Interviewer: How does a small protein grip a surface made mostly of loops, where aromatic rings lie among backbone groups that need hydrogen bonds? That is the problem this site poses for a 65-residue minibinder.

The target is a phytocyanin domain-containing protein from Aspergillaceae: MRIAKCLLVPLAGLVAASNTTEVDVGEDGLTYSPDTLHLSAGDKVEFHFYPGNHSVVQAAFDSPCHPKNDTSIFSGFIATTSNENESSTVFTVTINDTDPIWFYCGQTGHCQAGMVGVINPP

The starting binder is: MIQLFRANKPSLKFDKKEDVIKYLKENLGKSYILWQYDENGEYLHPPLSGQVSDESIEEIEKILQ

Here is the predicted structure of the unmutated complex.
């Protein structure tokens, strides 16, 4: 019995090939581009930082512009000068399920100006 | 309780103001988000955020209870 491994290995067929989506942080003002994503478990998001001082912080659902208490999603504050065009720092998040992830920029005033996003909106 | 977010690391919790100030003094230049909440989970102030400096430590120390 070759483990009919071909038949048991279709578990790999249940996991779609993971995709990596890029989000530009602050490239065109105080915004994420795109600011709304629809992803599956196993997918990754790469945040690429543009000139300014920007971040990615997972938000509390019921408290806008406040970190979620139990999150580990915080990129730090990435300062990128105009001469750099794009920071060499990339922040990557792996998606573990399809539950919504609200996120924002923690730099003073940015979230209040609308620098927010969501992965898998309800 | 005082909760401190660090880039790419688990958050830290402190019971005492002096302990978080000591931590920040040992971590100049690091990114942080910090807030304080009471026994009911109510936030005592908006989150404080930035990069640790002598200046930000002074401001944090004035706000923390």

Designer: Every structure and outcome here comes from computation, and none from experiment. Each variant is compared with its parent, the best design so far.

Interviewer: What happens to binding when the binder carries A7Q, I33F and Q51L? Its I33, on strand 3, rests against target V57, P67, F74 and F77. Loop residue A7 grazes target F74 to G76, and Q51 on strand 4 grazes target F77.

Designer: Predicted binding deteriorates sharply, and no reliable pose emerges. Phenylalanine may be too bulky for the space isoleucine fills, though any of the three could be responsible.

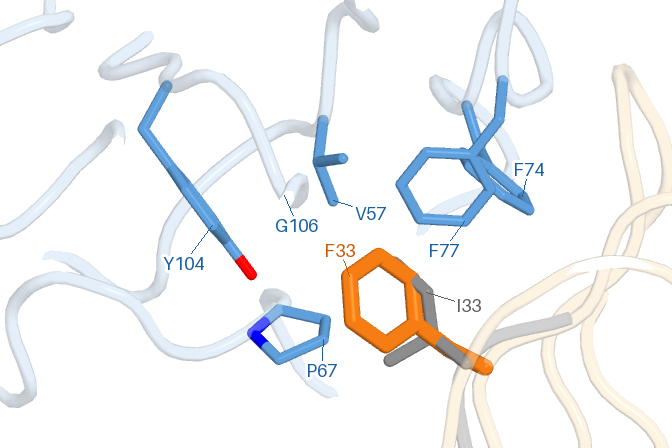
I33F near target V57, P67, F74 and F77, with the old side chain gray, the new one orange and target residues blue. The close-ups each come from a single predicted structure, whose polar contacts are dashed; the text counts only contacts that most of the models share.

Interviewer: How does N8D alter recognition? This loop asparagine shares a backbone hydrogen bond with target F74.

Designer: Modelled recognition is essentially unchanged, so the parent stays. Aspartate loses the bond and only brushes target F74 and F91, suggesting that the bond is dispensable.

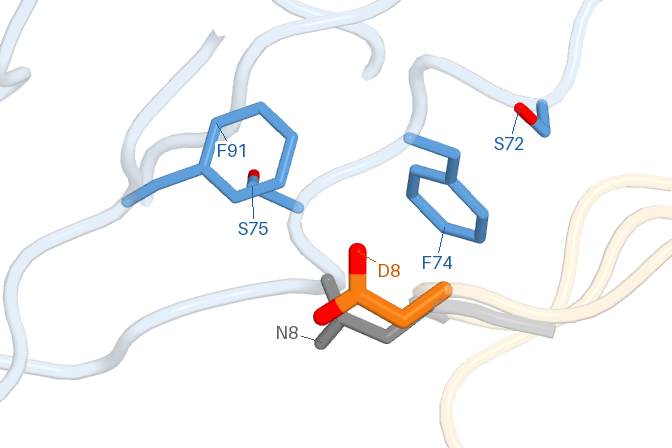
N8D near target F74 and F91.

Interviewer: Would I regret ordering I33F, Y43K and Q51Y? I33 fills that hydrophobic patch, loop residue Y43 leans on target H66, and Q51 skims target F77.

Designer: Probably; predicted binding gets far worse, again without a dependable pose. I33F is common to both large losses, which strengthens the suspicion of crowding without proving it.

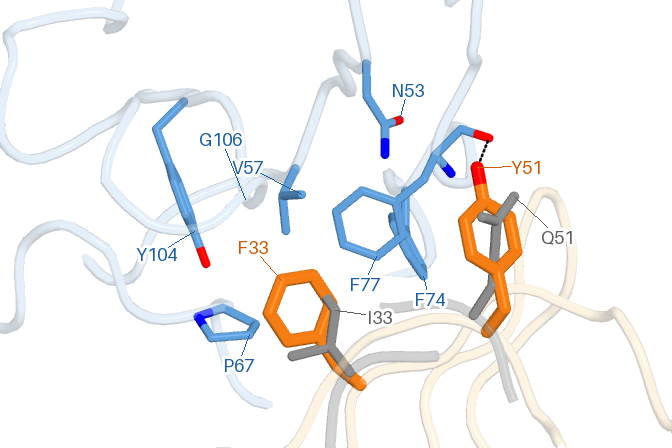
I33F and Q51Y near target N53, V57, P67, F74 and F77.

Interviewer: How does the variant with S31Q and Y32W, both on strand 3, compare with the parent? S31 contacts target F74 and G76 and hydrogen-bonds to the F77 backbone. Y32 hardly reaches target F74 and F77.

Designer: Its computed affinity falls short. Glutamine keeps the bond and tryptophan stays peripheral, but binder Q3 and N8 lose their bonds to target N69 and F74, with N8 moving to target T71. The larger side chains may shift how the binder sits.

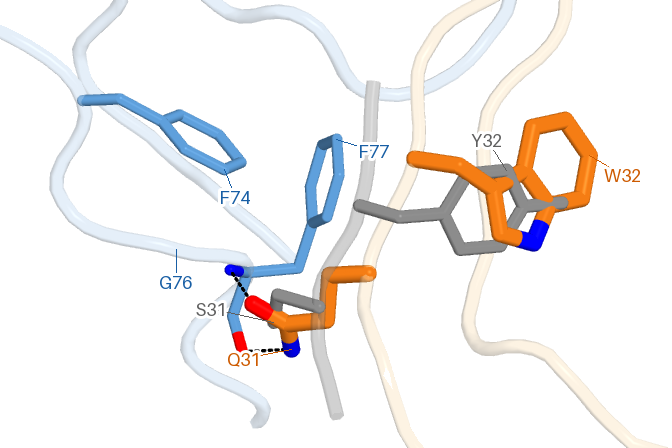
S31Q and Y32W near target F74, G76 and F77.

Interviewer: I'm deciding whether to order W35Y with S49G. W35, on strand 3, lies against target H66 and P67. S49, on strand 4, contacts target F77 and bonds to the G106 backbone. Better or worse?

Designer: Better; predicted binding improves, and this becomes the parent. Tyrosine keeps tryptophan's partners, while glycine's backbone hydrogen-bonds to target Q107 and T108. Binder S11 gains bonds to target D70, although Q3 and N8 lose theirs. Removing a side chain plausibly lets strand 4 approach the target loop, but neither substitution can take sole credit.

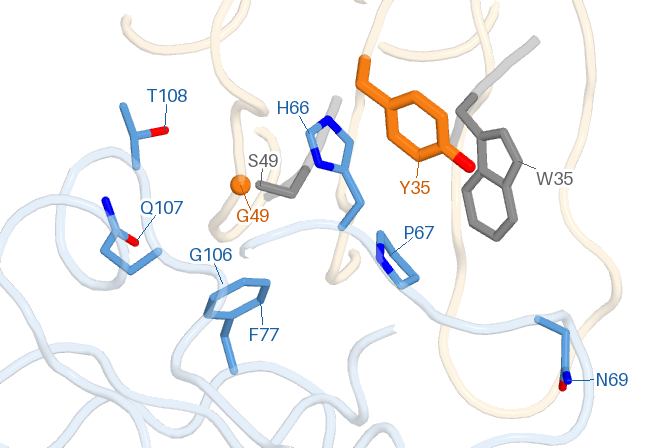
S49G and W35Y near target H66, P67, Q107 and T108.

Interviewer: Are A7I, S11D and Y43I expected to increase affinity? All sit in loops: A7 now contacts target F74, S11 bonds to target D70, and Y43 meets target H66.

Designer: No; a decrease is expected. Both isoleucines keep the old partners, but aspartate puts a negative charge beside target D70 in place of hydrogen bonds. Repulsion is a likely contributor.

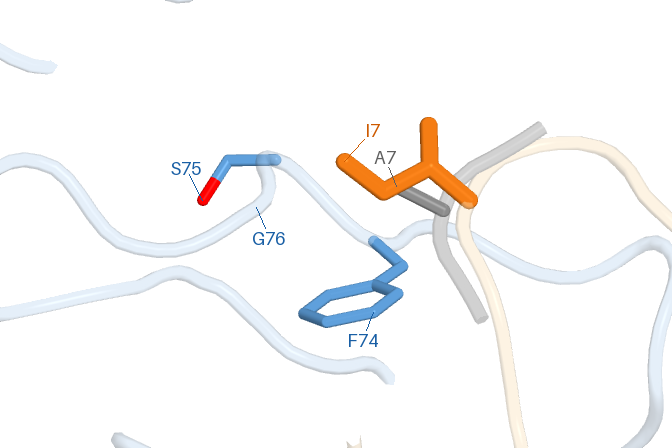
A7I near target F74, S75 and G76.

Interviewer: What happens with Q51F? In this parent, Q51 lies on target F77 and hydrogen-bonds to its backbone and to target N53.

Designer: Predicted binding stays level, so glutamine remains. The ring spreads over target N53, F77, I78 and A79, and that packing perhaps repays the lost bonds.

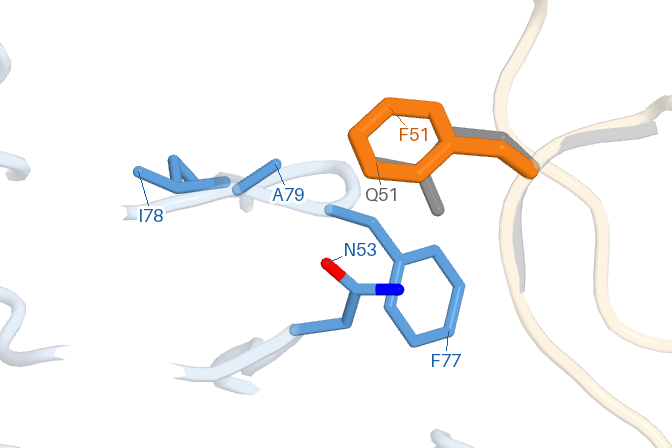
Q51F near target N53, F77, I78 and A79.

Interviewer: How do F5I, Y32Q and Y43H alter recognition? F5, on strand 1, covers target P67, N69 and F74. Y32 grazes target F77, and Y43 contacts target H66.

Designer: Modelled recognition worsens. Histidine adds a hydrogen bond to target H66 and glutamine stays marginal, but isoleucine reaches only target P67, and binder S11 loses its backbone bond. Reduced coverage at position 5 may outweigh the gain.

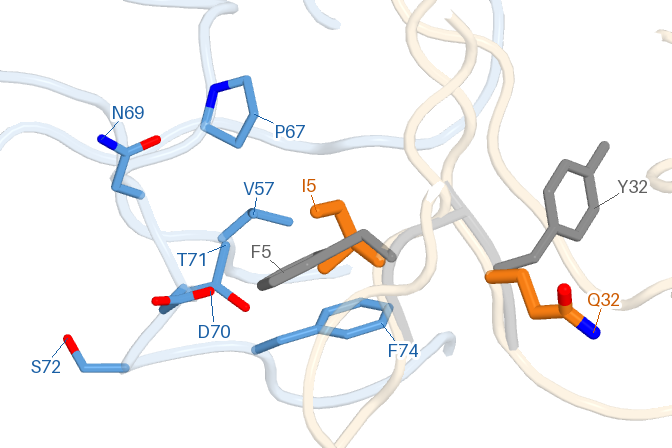
F5I and Y32Q near target P67, N69 and F74.

Interviewer: Would I regret Y43S alone, replacing the ring that rests on target H66?

Designer: Not really; predicted binding is about the same, and the parent stays. Serine makes no lasting contact, but binder Y37 bonds to target H66, and binder Y35 to the target's C65 backbone. These tyrosines seem to compensate.

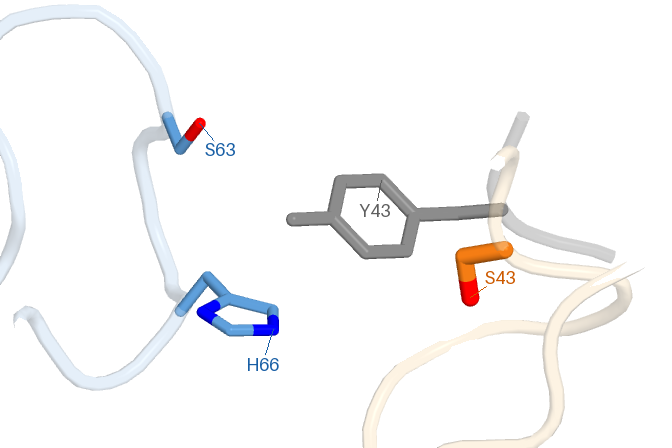
Y43S near target S63 and H66.

Interviewer: How does P47T with E59K compare? Loop residue P47 touches target H66, while E59 on helix 2 has no regular partner on the target.

Designer: It closely matches the parent in computed affinity and is not kept. Threonine retains the contact and bonds to the target's C65 backbone, while lysine stays unengaged. A new hydrogen bond may only repay the cost of displacing water.

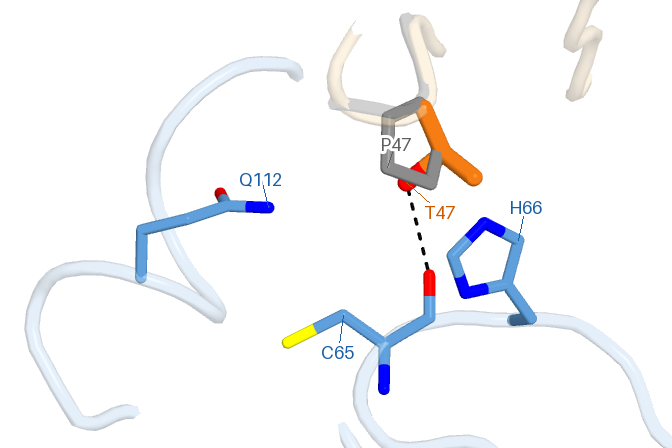
P47T near target C65, H66 and Q112.

Interviewer: Suppose I order F5Y, Y32R and E59R. F5 covers target P67, N69 and F74, Y32 brushes target F77, and E59 lies off the interface. Better or worse?

Designer: Much worse; predicted binding drops, leaving no trustworthy pose to inspect. Burying a hydroxyl at position 5 could be costly, or arginine could disturb strand 3.

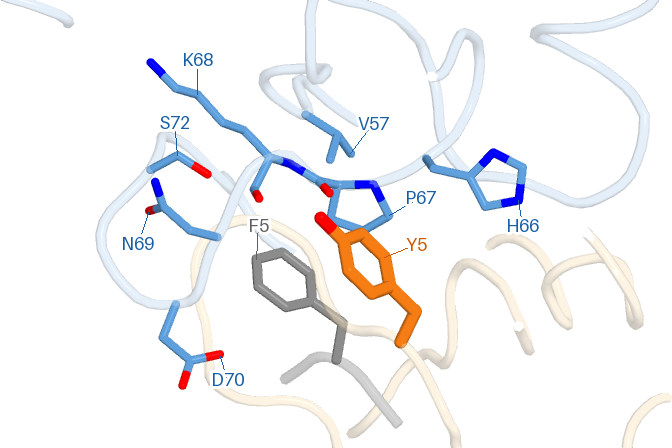
F5Y, laid onto the parent's pose, near target V57, P67 and N69.

Interviewer: Should R6M, Y43F and Q51L increase affinity? Loop residue R6 skims target F74, Y43 contacts target H66, and Q51 bonds to target N53 and F77.

Designer: No; little change is expected, and the parent stays. Methionine and phenylalanine preserve the old contacts, while leucine rests on target F77 without hydrogen bonds. Packing again seems sufficient at position 51.

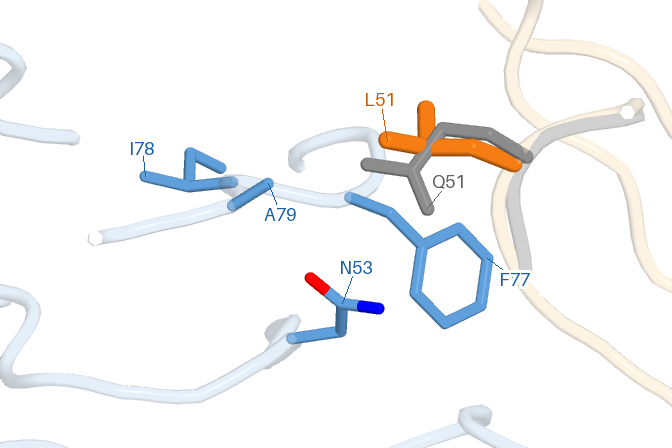
Q51L near target N53 and F77.

Interviewer: What happens with R6L and S31A? R6 grazes target F74, while S31 fits against target G76 and F77 and bonds to the latter's backbone.

Designer: Predicted binding deteriorates greatly, with no convincing pose. Alanine lacks serine's hydroxyl, and position 6 has tolerated methionine, so I suspect the missing hydrogen bond, though R6L may contribute.

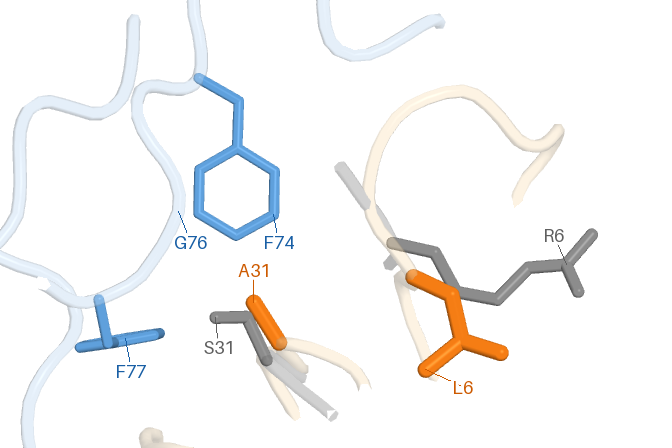
S31A and R6L near target F74, G76 and F77.

Interviewer: How does F5P alone alter recognition? It replaces the ring lying over target P67, N69 and F74.

Designer: Modelled recognition worsens severely. Proline retains only target P67, and binder S11 trades its bonds to target D70 for one to N69. Proline offers less surface and no backbone NH, so it probably harms both the packing and the strand.

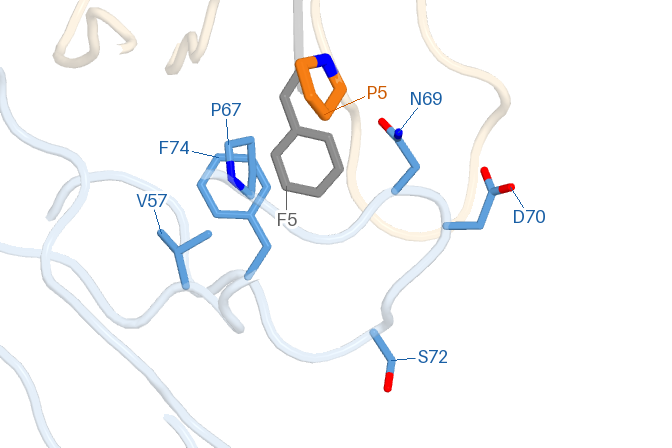
F5P near target P67, N69, D70 and F74.

Interviewer: Would I regret V20A? That valine is on helix 1 and has no persistent target contact.

Designer: No, it improves predicted binding and is carried forward. Alanine makes no lasting contact either, so the contacts do not explain the gain.

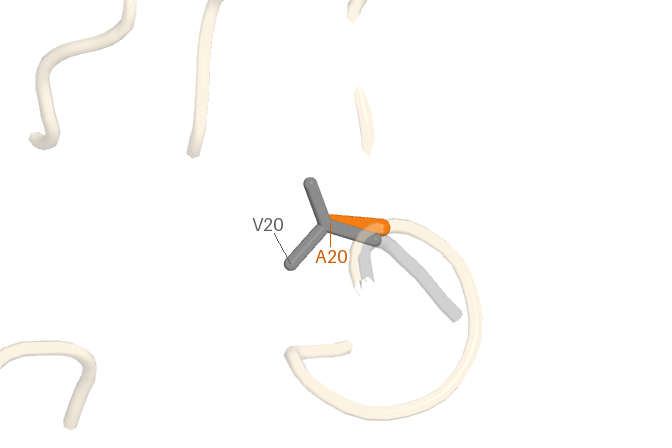
V20A, with no target residue close enough to draw.

Interviewer: How does P10K compare with this parent? The loop proline only just reaches target D70.

Designer: Computed affinity matches closely, so proline stays. Lysine settles against target D70, but water may screen the attraction between their charges.

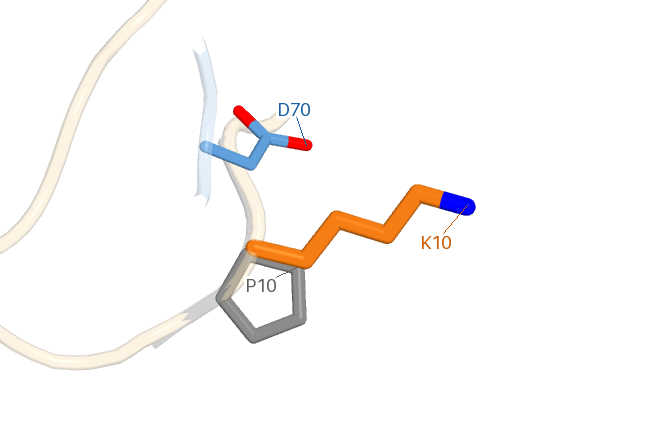
P10K near target D70.

Interviewer: I'm considering S11G, Y32L and Q51Y. S11 bonds to target D70, Y32 grazes target F77, and Q51 bonds to target N53 and F77. Better or worse?

Designer: Far worse, by prediction. Glycine gives up the D70 bonds, leucine remains peripheral, and tyrosine keeps the F77 bond but loses N53. Binder G49 also loses its bond to target Q107. Since position 51 accepts other bulky residues, losing S11 or Y32 seems the likelier cause.

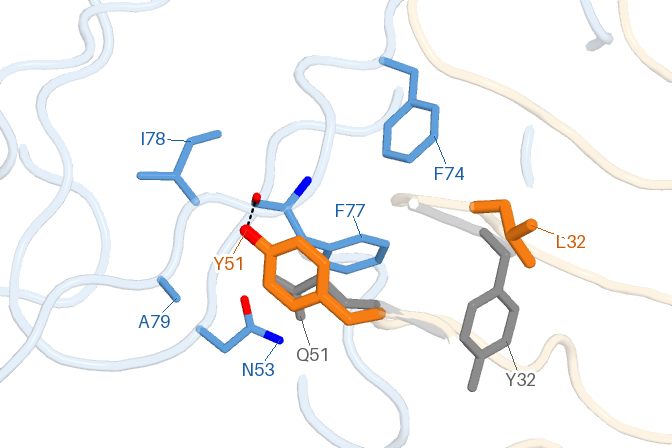
Q51Y and Y32L near target N53, F74, F77 and A79.

Interviewer: Are the loop substitutions N8Q, E42K and Y43P expected to increase affinity? N8 and E42 have no stable target partners here, while Y43 bonds to target S63 and contacts H66.

Designer: Yes, an increase is expected, and all three are kept. Glutamine brushes target F74, S75 and F91, while lysine and proline stay off the target. Binder Y37 now lies against target H66 and bonds to it, and binder Y35 bonds to the target's C65 backbone. A reshaped loop may help, but Y43S yields similar bonds without a gain, so they cannot be the whole explanation.

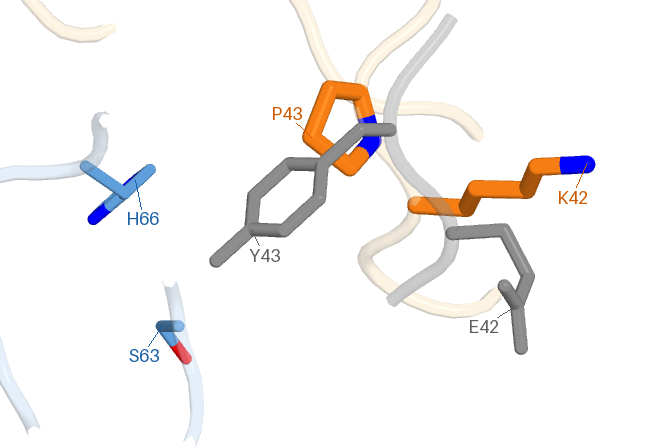
Y43P and E42K near target S63 and H66.

Interviewer: Which design is best overall?

Designer: That one, carrying N8Q, V20A, W35Y, E42K, Y43P and S49G. It is predicted to bind far better than the start, with a confidently modelled interface.

Its sequence is: MIQLFRAQKPSLKFDKKEDAIKYLKENLGKSYILYQYDENGKPLHPPLGGQVSDESIEEIEKILQ

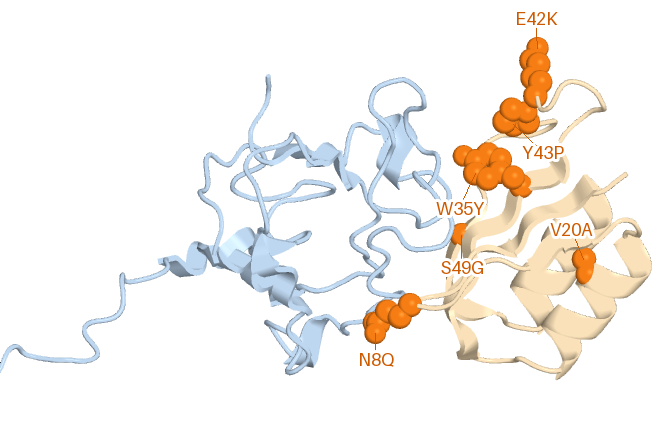
The final complex, with the target pale blue, the binder pale orange and side chains that differ from the start as orange spheres.

Interviewer: What does this target want from a binder?

Designer: The predictions favor a snug hydrophobic centre, with binder I33 against target V57, P67, F74 and F77, and the binder's F5 ring over target H66 and P67.

Around it, they favor hydrogen bonds: small hydroxyl side chains at binder positions 11 and 31 for target D70 and the F77 backbone, tyrosines at 35 and 37 for target C65 and H66, and glycine at 49, backbone to backbone with target T108. Binder position 51 can meet target F77 with glutamine, leucine or phenylalanine, and position 43 needs no contact of its own.

The clearest thing to avoid in the binder is proline at position 5. Predicted binding also suffers in variants that otherwise replace F5, enlarge I33, or change S11, S31 or Y32, despite Y32's slight contact. Those substitutions all come in combinations, so each warning is an inference.